# Designing an antibody against an ArnR1-like winged helix domain

Charged side chains are comfortable in water, and a binder that covers them must offer something in return. That is the problem posed by this site on the ArnR1-like winged helix-turn-helix domain-containing protein of Ignisphaera aggregans, where acidic and basic residues lie among small nonpolar patches.

The target sequence: MNRKRNKLLIVMDILETLSRESIAPTRLAIHVNMPYDRLINILRELESKGLIKIVDGSHSRSVVLTDKGLKLLEELRRIKNILSEYGLL

The starting antibody Fv: VH: EVQLLESGGGLVQPGGSLRLTCATSGFTISDYRMSWVRQAPGKGLEWVSSYGAGTDYTYYADSVKGRFTISRDNSKSTLSLHMNSLRAEDSALYFCAKVPEPYVPGRAFDSWGQGTLVTVSS VL: DIQMTQSPSTLSASVGDRVTITCRASQSISNYRAWYQQKPGKAPKLLIYTADNLYSGVPSRFSGSGSGTEFTLTISSLQPDDFATYYCQHSEAAYYTFGQGTKVEIK

Predicted complex (target, then binder):
């Protein structure tokens, strides 16, 4: 029934969401349709690579996209468009 | 102590060029998104351009795209704005600005210079 | 693309007044919202970032609120140092947009 997303599509979905807004990890898990524990592991990996940051504010915790993450997202968008032009997505 | 000091403003004719420089101290410039924001006399604030933290990725407002080039020199701790094909509407006080946290774009500017004035007159 | 409209453009108030400044976006915007204070001949100073977070060293009489297309800056009891021009800002990952400003003047 449901096709499992590969890691590339999951990461792109996370980065696309973060490009529009900062978001709490719990809400991000709902948005990308993923169990919280799995999402947190992915976010820690992305943070270790400098692509996102988890920021503890005085009132809330949020996930934000870094400039390095934004650059990666723009490259992924370009590759996705190329693949779509060839019918490979 | 974080310090930002702009220079290079002046009077220029339409179609001319100018190079603005922002000298920075008190932080590692490559760790923070750095930006130019301008304010025309008696007008509000307008974002112009940004240089990404930890990358060479650059951002431009549509009004300056293709005419202005932002650059960063990490060894000199300077941000520059090369302005070409200047127009009367580019006349403004140009501020250099920094976000509060390293590697987080920060959606706000917590440190500003005093600005350097650019006047484009016919 | 997104336009920011501040209201009012000018506001006359007395010391001790509660002051509210509103910023309205032409479309729904993110929680990346900020407020700045600027006095003549000076650079802007950050007051509020990420919608409602008070920047370090800013007096607690300043607060931010709102969601969707509308957000506000409130000064709970206006002080002499608060007569200035105020700007709202929103941003996306790559771009920044400022409101046109609200001048708060002594009545």
């Amino acid at each position: 029934m449901n096709r499992k997303r590969n890691k590339l599509l999951i990461v792109m979905d996370i980065l696309e969401t973060l490009s529009r807004e900062s978001i709490a990890p719990t809400r991000l898990a709902i948005h990308v349709n993923m169990p919280y524990d799995r999402l947190i592991n992915i976010l820690r990996e992305l943070e270790s690579k400098g692509l996102i940051k988890i920021v503890d504010g005085s009132h809330s915790r949020s996930v934000v996209l870094t400039d390095k993450g934004l650059k990666l997202l723009e490259e992924l968008r370009r590759i996705k468009n190329i693949l779509s032009e060839y019918g490979l997505l | 102590e974080v310090q930002l000091l702009e220079s290079g403003g002046g009077l220029v004719q339409p179609g001319g060029s100018l190079r603005l420089t922002c000298a920075t101290s008190g932080f590692t410039i490559s760790d923070y998104r750095m930006s130019w924001v301008r304010q025309a006399p008696g007008k509000g604030l307008e974002w112009v351009s940004s240089y990404g933290a930890g990358t060479d990725y650059t951002y431009y407002a549509d009004s300056v795209k293709g005419r202005f080039t932002i650059s960063r020199d990490n060894s000199k701790s300077t941000l520059s704005l090369h302005m070409n094909s200047l127009r009367a509407e580019d006349s403004a006080l140009y501020f250099c600005a920094k976000v509060p946290e390293p590697y987080v774009p920060g959606r706000a500017f917590d440190s500003w210079g005093q600005g350097t004035l650019v006047t484009v007159s016919s | 693309d997104i336009q920011m409209t501040q209201s009012p453009s000018t506001l006359s108030a007395s010391v001790g007044d509660r002051v509210t400044i509103t910023c309205r976006a032409s479309q729904s915007i993110s929680n990346y919202r900020a407020w700045y204070q600027q006095k003549p001949g000076k650079a802007p100073k950050l007051l509020i970032y990420t919608a409602d977070n008070l920047y370090s060293g800013v007096p607690s009489r300043f607060s931010g609120s709102g969601s969707g297309t509308e957000f506000t800056l409130t000064i709970s009891s206006l002080q002499p140092d608060d007569f200035a021009t105020y700007y709202c800002q929103h941003s996306e990952a790559a771009y920044y947009t400022f409101g046109q400003g609200t001048k708060v003047e002594i009545k």

Numbering is sequential along each chain. All structures and binding outcomes here are computed predictions, and none has been measured. Each round modifies the parent, the best design so far, and is compared with it.

1. What does heavy-chain Tyr59Trp do? The CDR-H2 tyrosine hydrogen-bonds to target Asp67 and rests against it and Leu70. The modelled interface improves, and this becomes the parent. Tryptophan still covers both residues, but its hydrogen bond goes to target Glu74, which it also lies against. The larger ring probably spans this helix better, although heavy-chain Thr55 and Tyr57 give up some contacts.

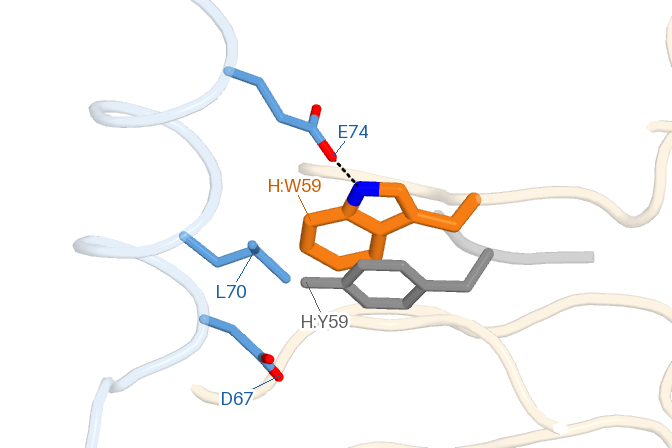
Heavy-chain Tyr59Trp near target Asp67, Leu70 and Glu74, with the old side chain gray, the new one orange and the target's residues blue. Dashes in these pictures mark polar contacts in a single prediction; the text goes by what most predictions agree on, which may be fewer bonds.

2. How does heavy-chain Tyr103Gly fare? This CDR-H3 tyrosine has no consistent contact with the target. The predicted effect is neutral, so the parent stays. Glycine only grazes target Val64, and the ring appears dispensable.

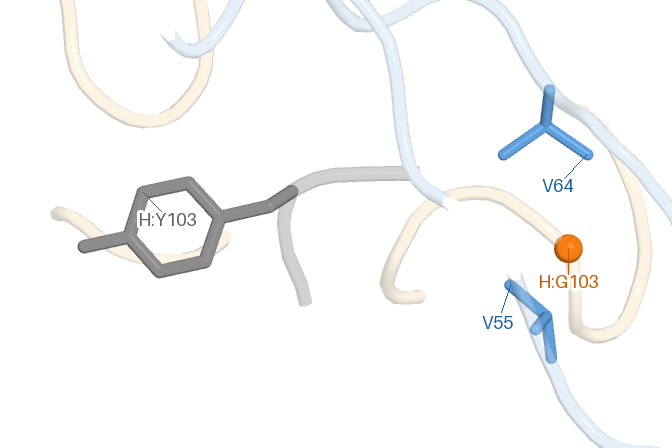
Heavy-chain Tyr103Gly near target Val55 and Val64, with the old binder laid onto the new pose.

3. What about light-chain Ser28Gln, at a CDR-L1 serine that makes no lasting target contact? The modelled interaction is essentially unchanged, and the parent is kept. Despite its length, glutamine finds no partner either.

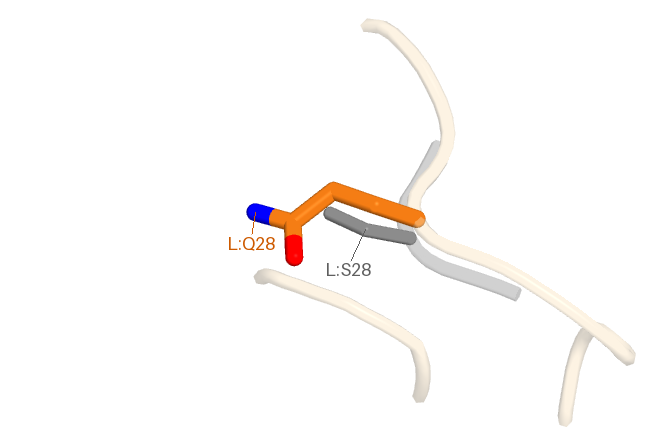
Light-chain Ser28Gln, with no target residue close enough to draw.

4. What happens with heavy-chain Arg33His? The CDR-H1 arginine forms a salt bridge with target Asp67. The replacement is expected to hurt and is dropped. Histidine touches the aspartate and hydrogen-bonds to it, but a shorter, mostly uncharged side chain is probably a poorer partner for a carboxylate. Heavy-chain Trp59 also stops resting against target Glu74.

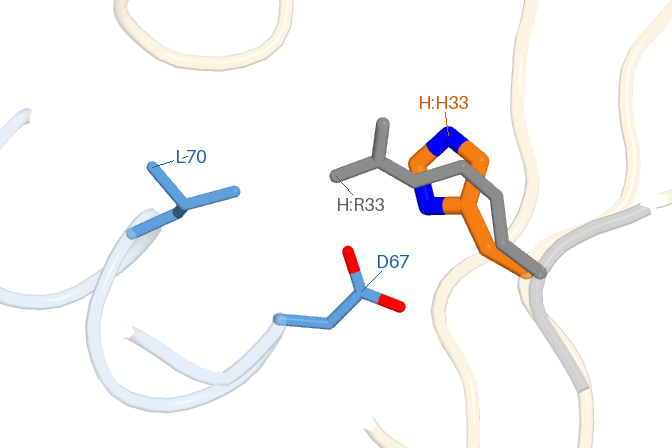
Heavy-chain Arg33His near target Asp67 and Leu70.

5. What comes of light-chain Ser30Gln/Tyr32Gln? Ser30 touches target Arg20 and hydrogen-bonds to its backbone, while Tyr32 lies against target Arg20 and Glu21 and bonds to the Ser22 backbone. The modelled interface holds about level, and the parent remains. Gln30 meets Arg20 and Glu21, and Gln32 only Glu21. Both hydrogen bonds vanish, but new ones may compensate: light-chain Asn31 bonds to the backbone of target Ser22, and heavy-chain Arg107 to that of target Leu65.

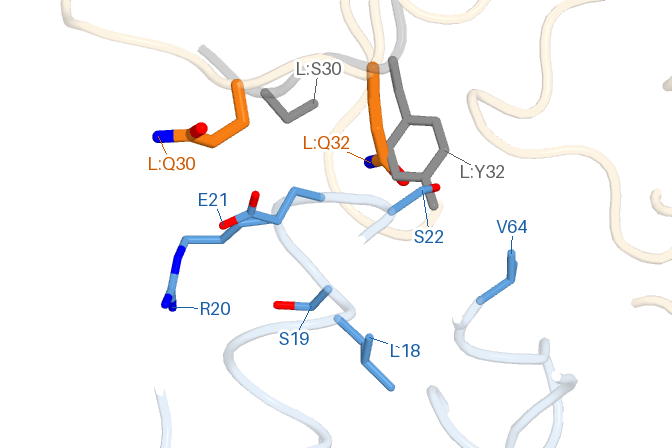
Light-chain Ser30Gln/Tyr32Gln near target Arg20, Glu21 and Ser22.

6. How does heavy-chain Arg33Tyr compare with the arginine and its salt bridge to target Asp67? The predicted effect is strongly negative, and the variant is discarded. The complex can no longer be placed with confidence, so its contacts cannot be read. Losing the charge pair is a plausible cause.

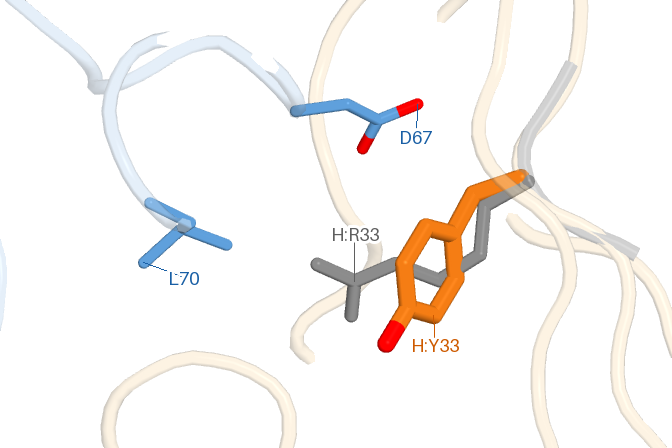
Heavy-chain Arg33Tyr near target Asp67 and Leu70.

7. What does light-chain Tyr32Ser do? The tyrosine covers target Arg20 and Glu21 and hydrogen-bonds to the Ser22 backbone. The modelled interaction gets weaker, so the parent stands. Serine merely brushes Arg20 and seems too short to reach along this stretch, as tyrosine and, in part, glutamine can.

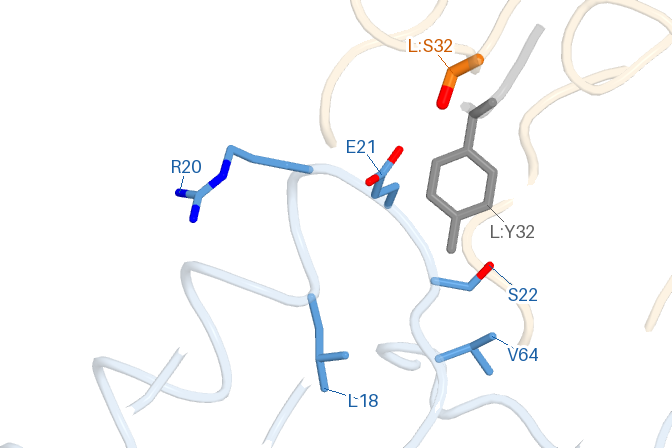
Light-chain Tyr32Ser near target Arg20, Glu21 and Ser22.

8. And light-chain Ser30Tyr? The serine touches target Arg20 and hydrogen-bonds to its backbone. This replacement is expected to help, and it enters the parent. Tyrosine gives up that bond but lies against both Arg20 and Glu21, whose long side chains likely suit a broad ring. Light-chain Asn31 gains a hydrogen bond to the target Ser22 backbone, and heavy-chain Thr55 touches target Asp67 again.

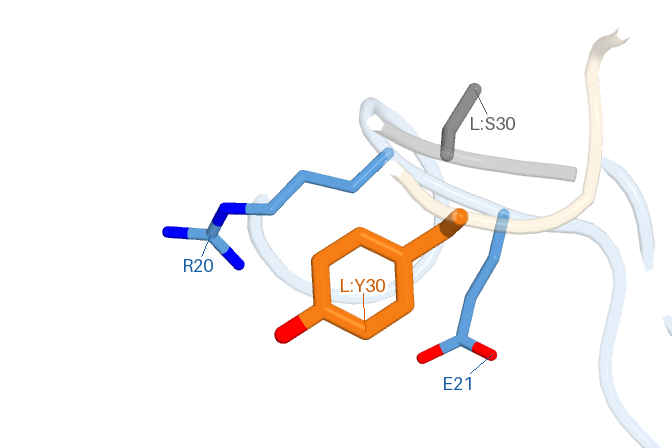
Light-chain Ser30Tyr near target Arg20 and Glu21.

9. What follows from heavy-chain Arg33Phe, at the arginine paired with target Asp67? The modelled interface deteriorates sharply, and the parent is retained. Phenylalanine holds no stable contact, and heavy-chain Thr55 and Trp59 also let go of Asp67. New CDR-H3 contacts, including a salt bridge from heavy-chain Glu101 to target Lys53, do not make up the loss. All three rings tried here fall short, suggesting that arginine's charge and reach matter.

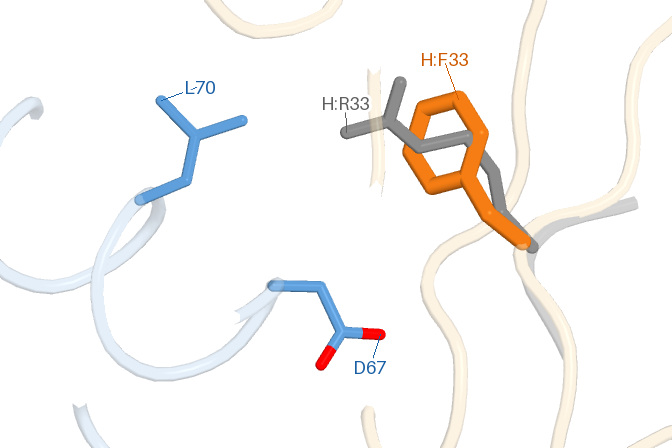
Heavy-chain Arg33Phe near target Asp67 and Leu70.

10. What is the effect of heavy-chain Ala53Asn? This CDR-H2 alanine hydrogen-bonds to target Asp67 through its backbone. Predicted binding stays about the same, as does the parent. Asparagine keeps the bond, which needs no particular side chain, and rests against Asp67. Heavy-chain Thr55 loses its own contact there, perhaps making an even trade.

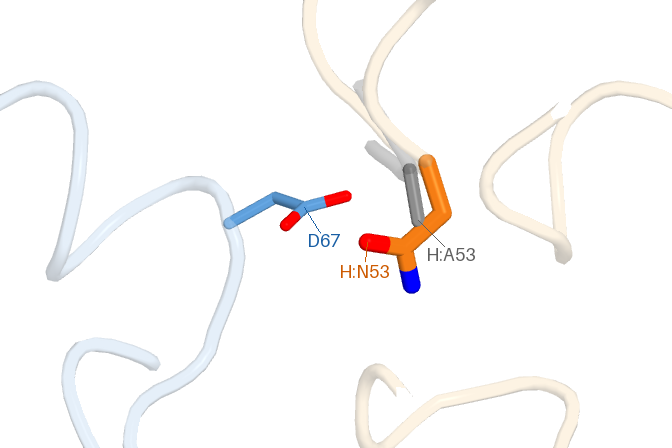
Heavy-chain Ala53Asn near target Asp67.

11. How does heavy-chain Tyr57Trp/Tyr103Gly turn out? Tyr57 leans on target Lys71, while Tyr103 skims target Lys53 and Thr66. The modelled interaction gets stronger, and both replacements are carried forward. Trp57 keeps Lys71 and adds a hydrogen bond to target Glu74, while Gly103 grazes target Lys53 and Val55. Among other gains, heavy-chain Asp56 forms a salt bridge with Lys71, and heavy-chain Arg107 bonds to the target Leu18 backbone. Tyr103Gly was neutral in an earlier parent, which points toward the tryptophan, but Tyr57Trp is never tested alone.

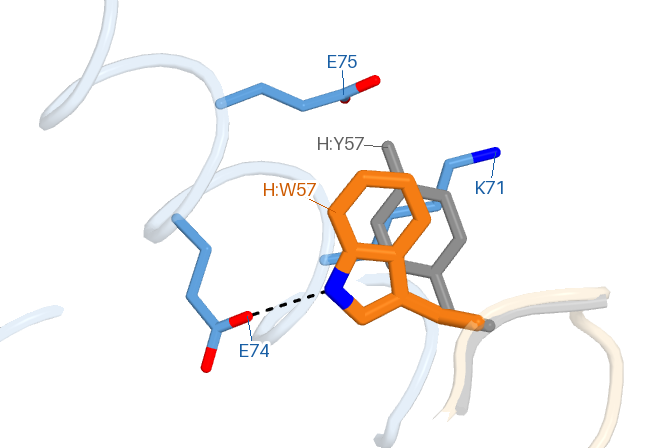
Heavy-chain Tyr57Trp near target Lys71, Glu74 and Glu75.

12. What does heavy-chain Trp59Phe change? The tryptophan spans target Asp67, Leu70 and Glu74, hydrogen-bonding to the last. The replacement is expected to hurt badly and is not kept. Phenylalanine makes no persistent contact, and heavy-chain Trp57 loses its bond to Glu74 too. Unlike tyrosine and tryptophan, this ring cannot donate a hydrogen bond, which may matter between two acidic residues.

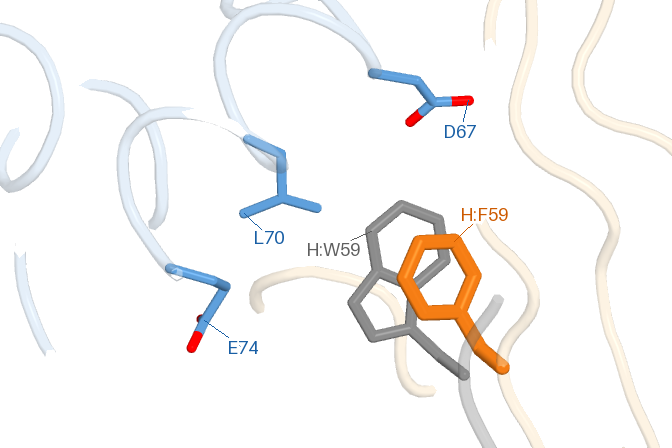
Heavy-chain Trp59Phe near target Asp67, Leu70 and Glu74.

13. What about light-chain Glu92Trp, where a CDR-L3 glutamate rests against target Arg20? The modelled interaction gets much weaker, leaving the parent in place. Tryptophan still touches Arg20, but the salt bridge between heavy-chain Asp56 and target Lys71 disappears. Added bulk or lost negative charge could be responsible, though the contacts do not explain so large a drop.

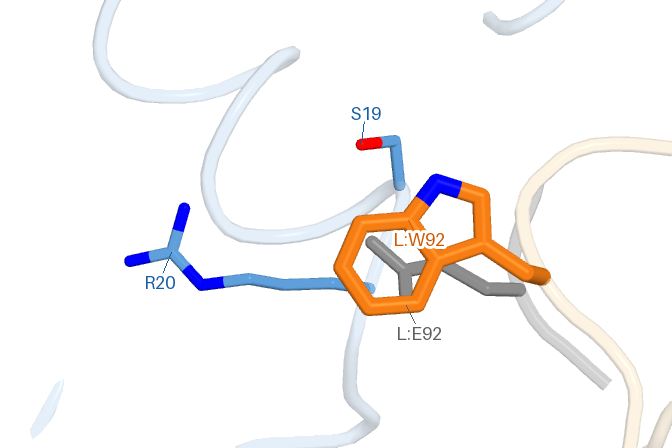
Light-chain Glu92Trp near target Ser19 and Arg20.

14. How does heavy-chain Gly54Asp play out? This CDR-H2 glycine has no regular partner on the target. The predicted effect is negligible, and the parent continues. Aspartate only just reaches target Lys68, forming no salt bridge, and heavy-chain Thr55 loses its contact with that lysine. Opposite charges apparently need more than proximity.

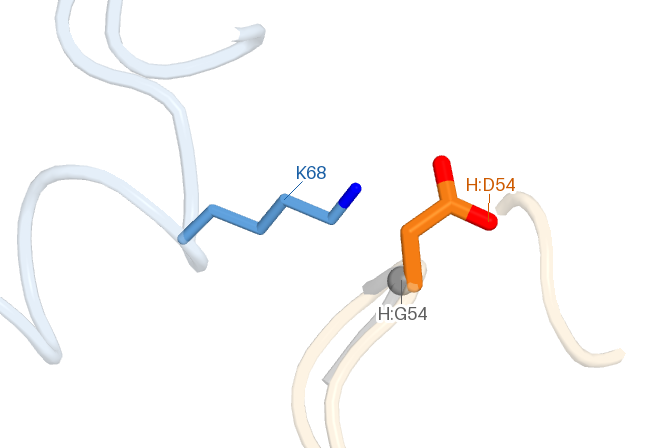
Heavy-chain Gly54Asp near target Lys68.

15. What results from pairing heavy-chain Ala53Val with light-chain Tyr32Phe? The alanine touches target Asp67 and bonds to it through the backbone, while the tyrosine covers target Arg20, Glu21 and Ser22. The modelled interface deteriorates, and neither is adopted. Both new residues preserve these contacts, and Phe32 adds target Ser19. CDR-H3 gains some packing, but heavy-chain Arg107 loses its bonds to the target Leu18 and Ser19 backbone, and heavy-chain Asp56 its bridge to target Lys71. These polar losses may explain the result, though neither replacement can be singled out.

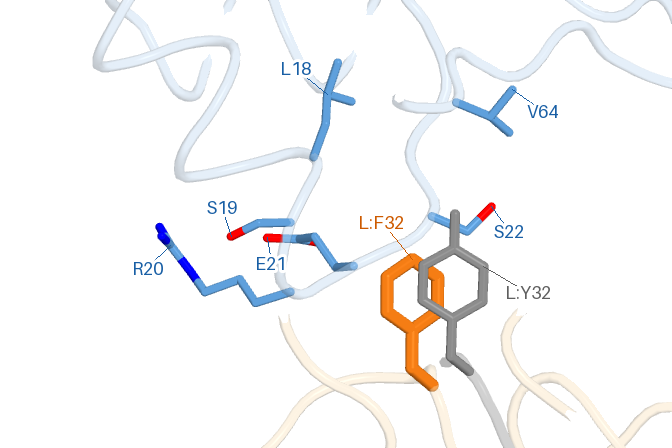
Light-chain Tyr32Phe near target Ser19, Arg20, Glu21 and Ser22.

16. What does light-chain Tyr95Asp do to a CDR-L3 position with no sustained target contact? The modelled interaction scarcely moves, and the parent is unchanged. Aspartate does not engage the target either, which probably explains the indifference.

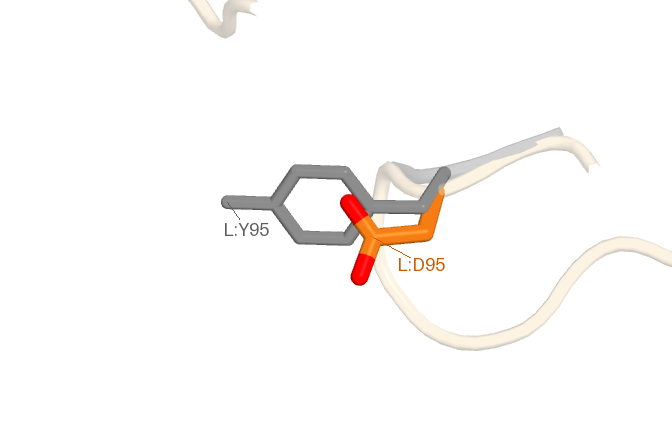
Light-chain Tyr95Asp, with no target residue near enough to draw.

The best design is the one from round 11, combining heavy-chain Tyr57Trp/Tyr59Trp/Tyr103Gly with light-chain Ser30Tyr. Its interface is confidently modelled, and its predicted binding is far better than at the start.

The final sequences: VH: EVQLLESGGGLVQPGGSLRLTCATSGFTISDYRMSWVRQAPGKGLEWVSSYGAGTDWTWYADSVKGRFTISRDNSKSTLSLHMNSLRAEDSALYFCAKVPEPGVPGRAFDSWGQGTLVTVSS VL: DIQMTQSPSTLSASVGDRVTITCRASQSIYNYRAWYQQKPGKAPKLLIYTADNLYSGVPSRFSGSGSGTEFTLTISSLQPDDFATYYCQHSEAAYYTFGQGTKVEIK

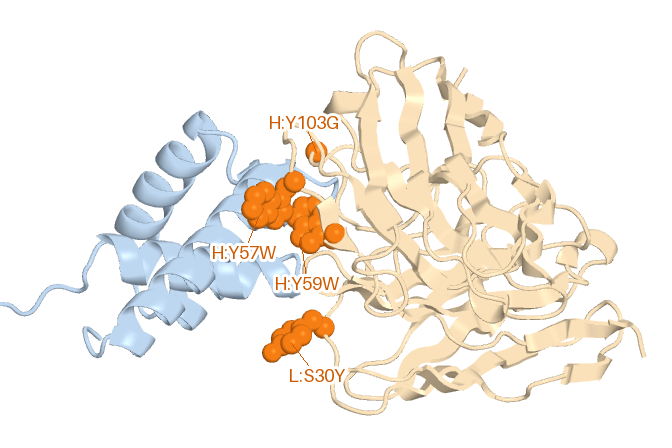
The final complex, with the target pale blue, the binder pale orange and the side chains that differ from the start as orange spheres.

Against the target helix bearing Asp67, Leu70, Lys71 and Glu74, the predictions favor complementary charges and large rings that can donate hydrogen bonds. That means heavy-chain Arg33 for Asp67 and Trp59 across Asp67, Leu70 and Glu74. The best design supports these with heavy-chain Asp56 at Lys71, Trp57 at Lys71 and Glu74, and the Ala53 backbone at Asp67.

Along target Leu18 to Ser22, they favor tyrosines at light-chain 30 and 32, accompanied by hydrogen bonds to the target backbone from light-chain Asn31 and Ala93 and heavy-chain Arg107. Light-chain 28 and 95 and heavy-chain 54 and 103 tolerate the replacements tried.

The predictions argue against rings at heavy-chain 33, phenylalanine at heavy-chain 59, serine at light-chain 32, tryptophan in place of light-chain Glu92, and heavy-chain Val53 combined with light-chain Phe32. In these models, added packing is a poor substitute for a salt bridge.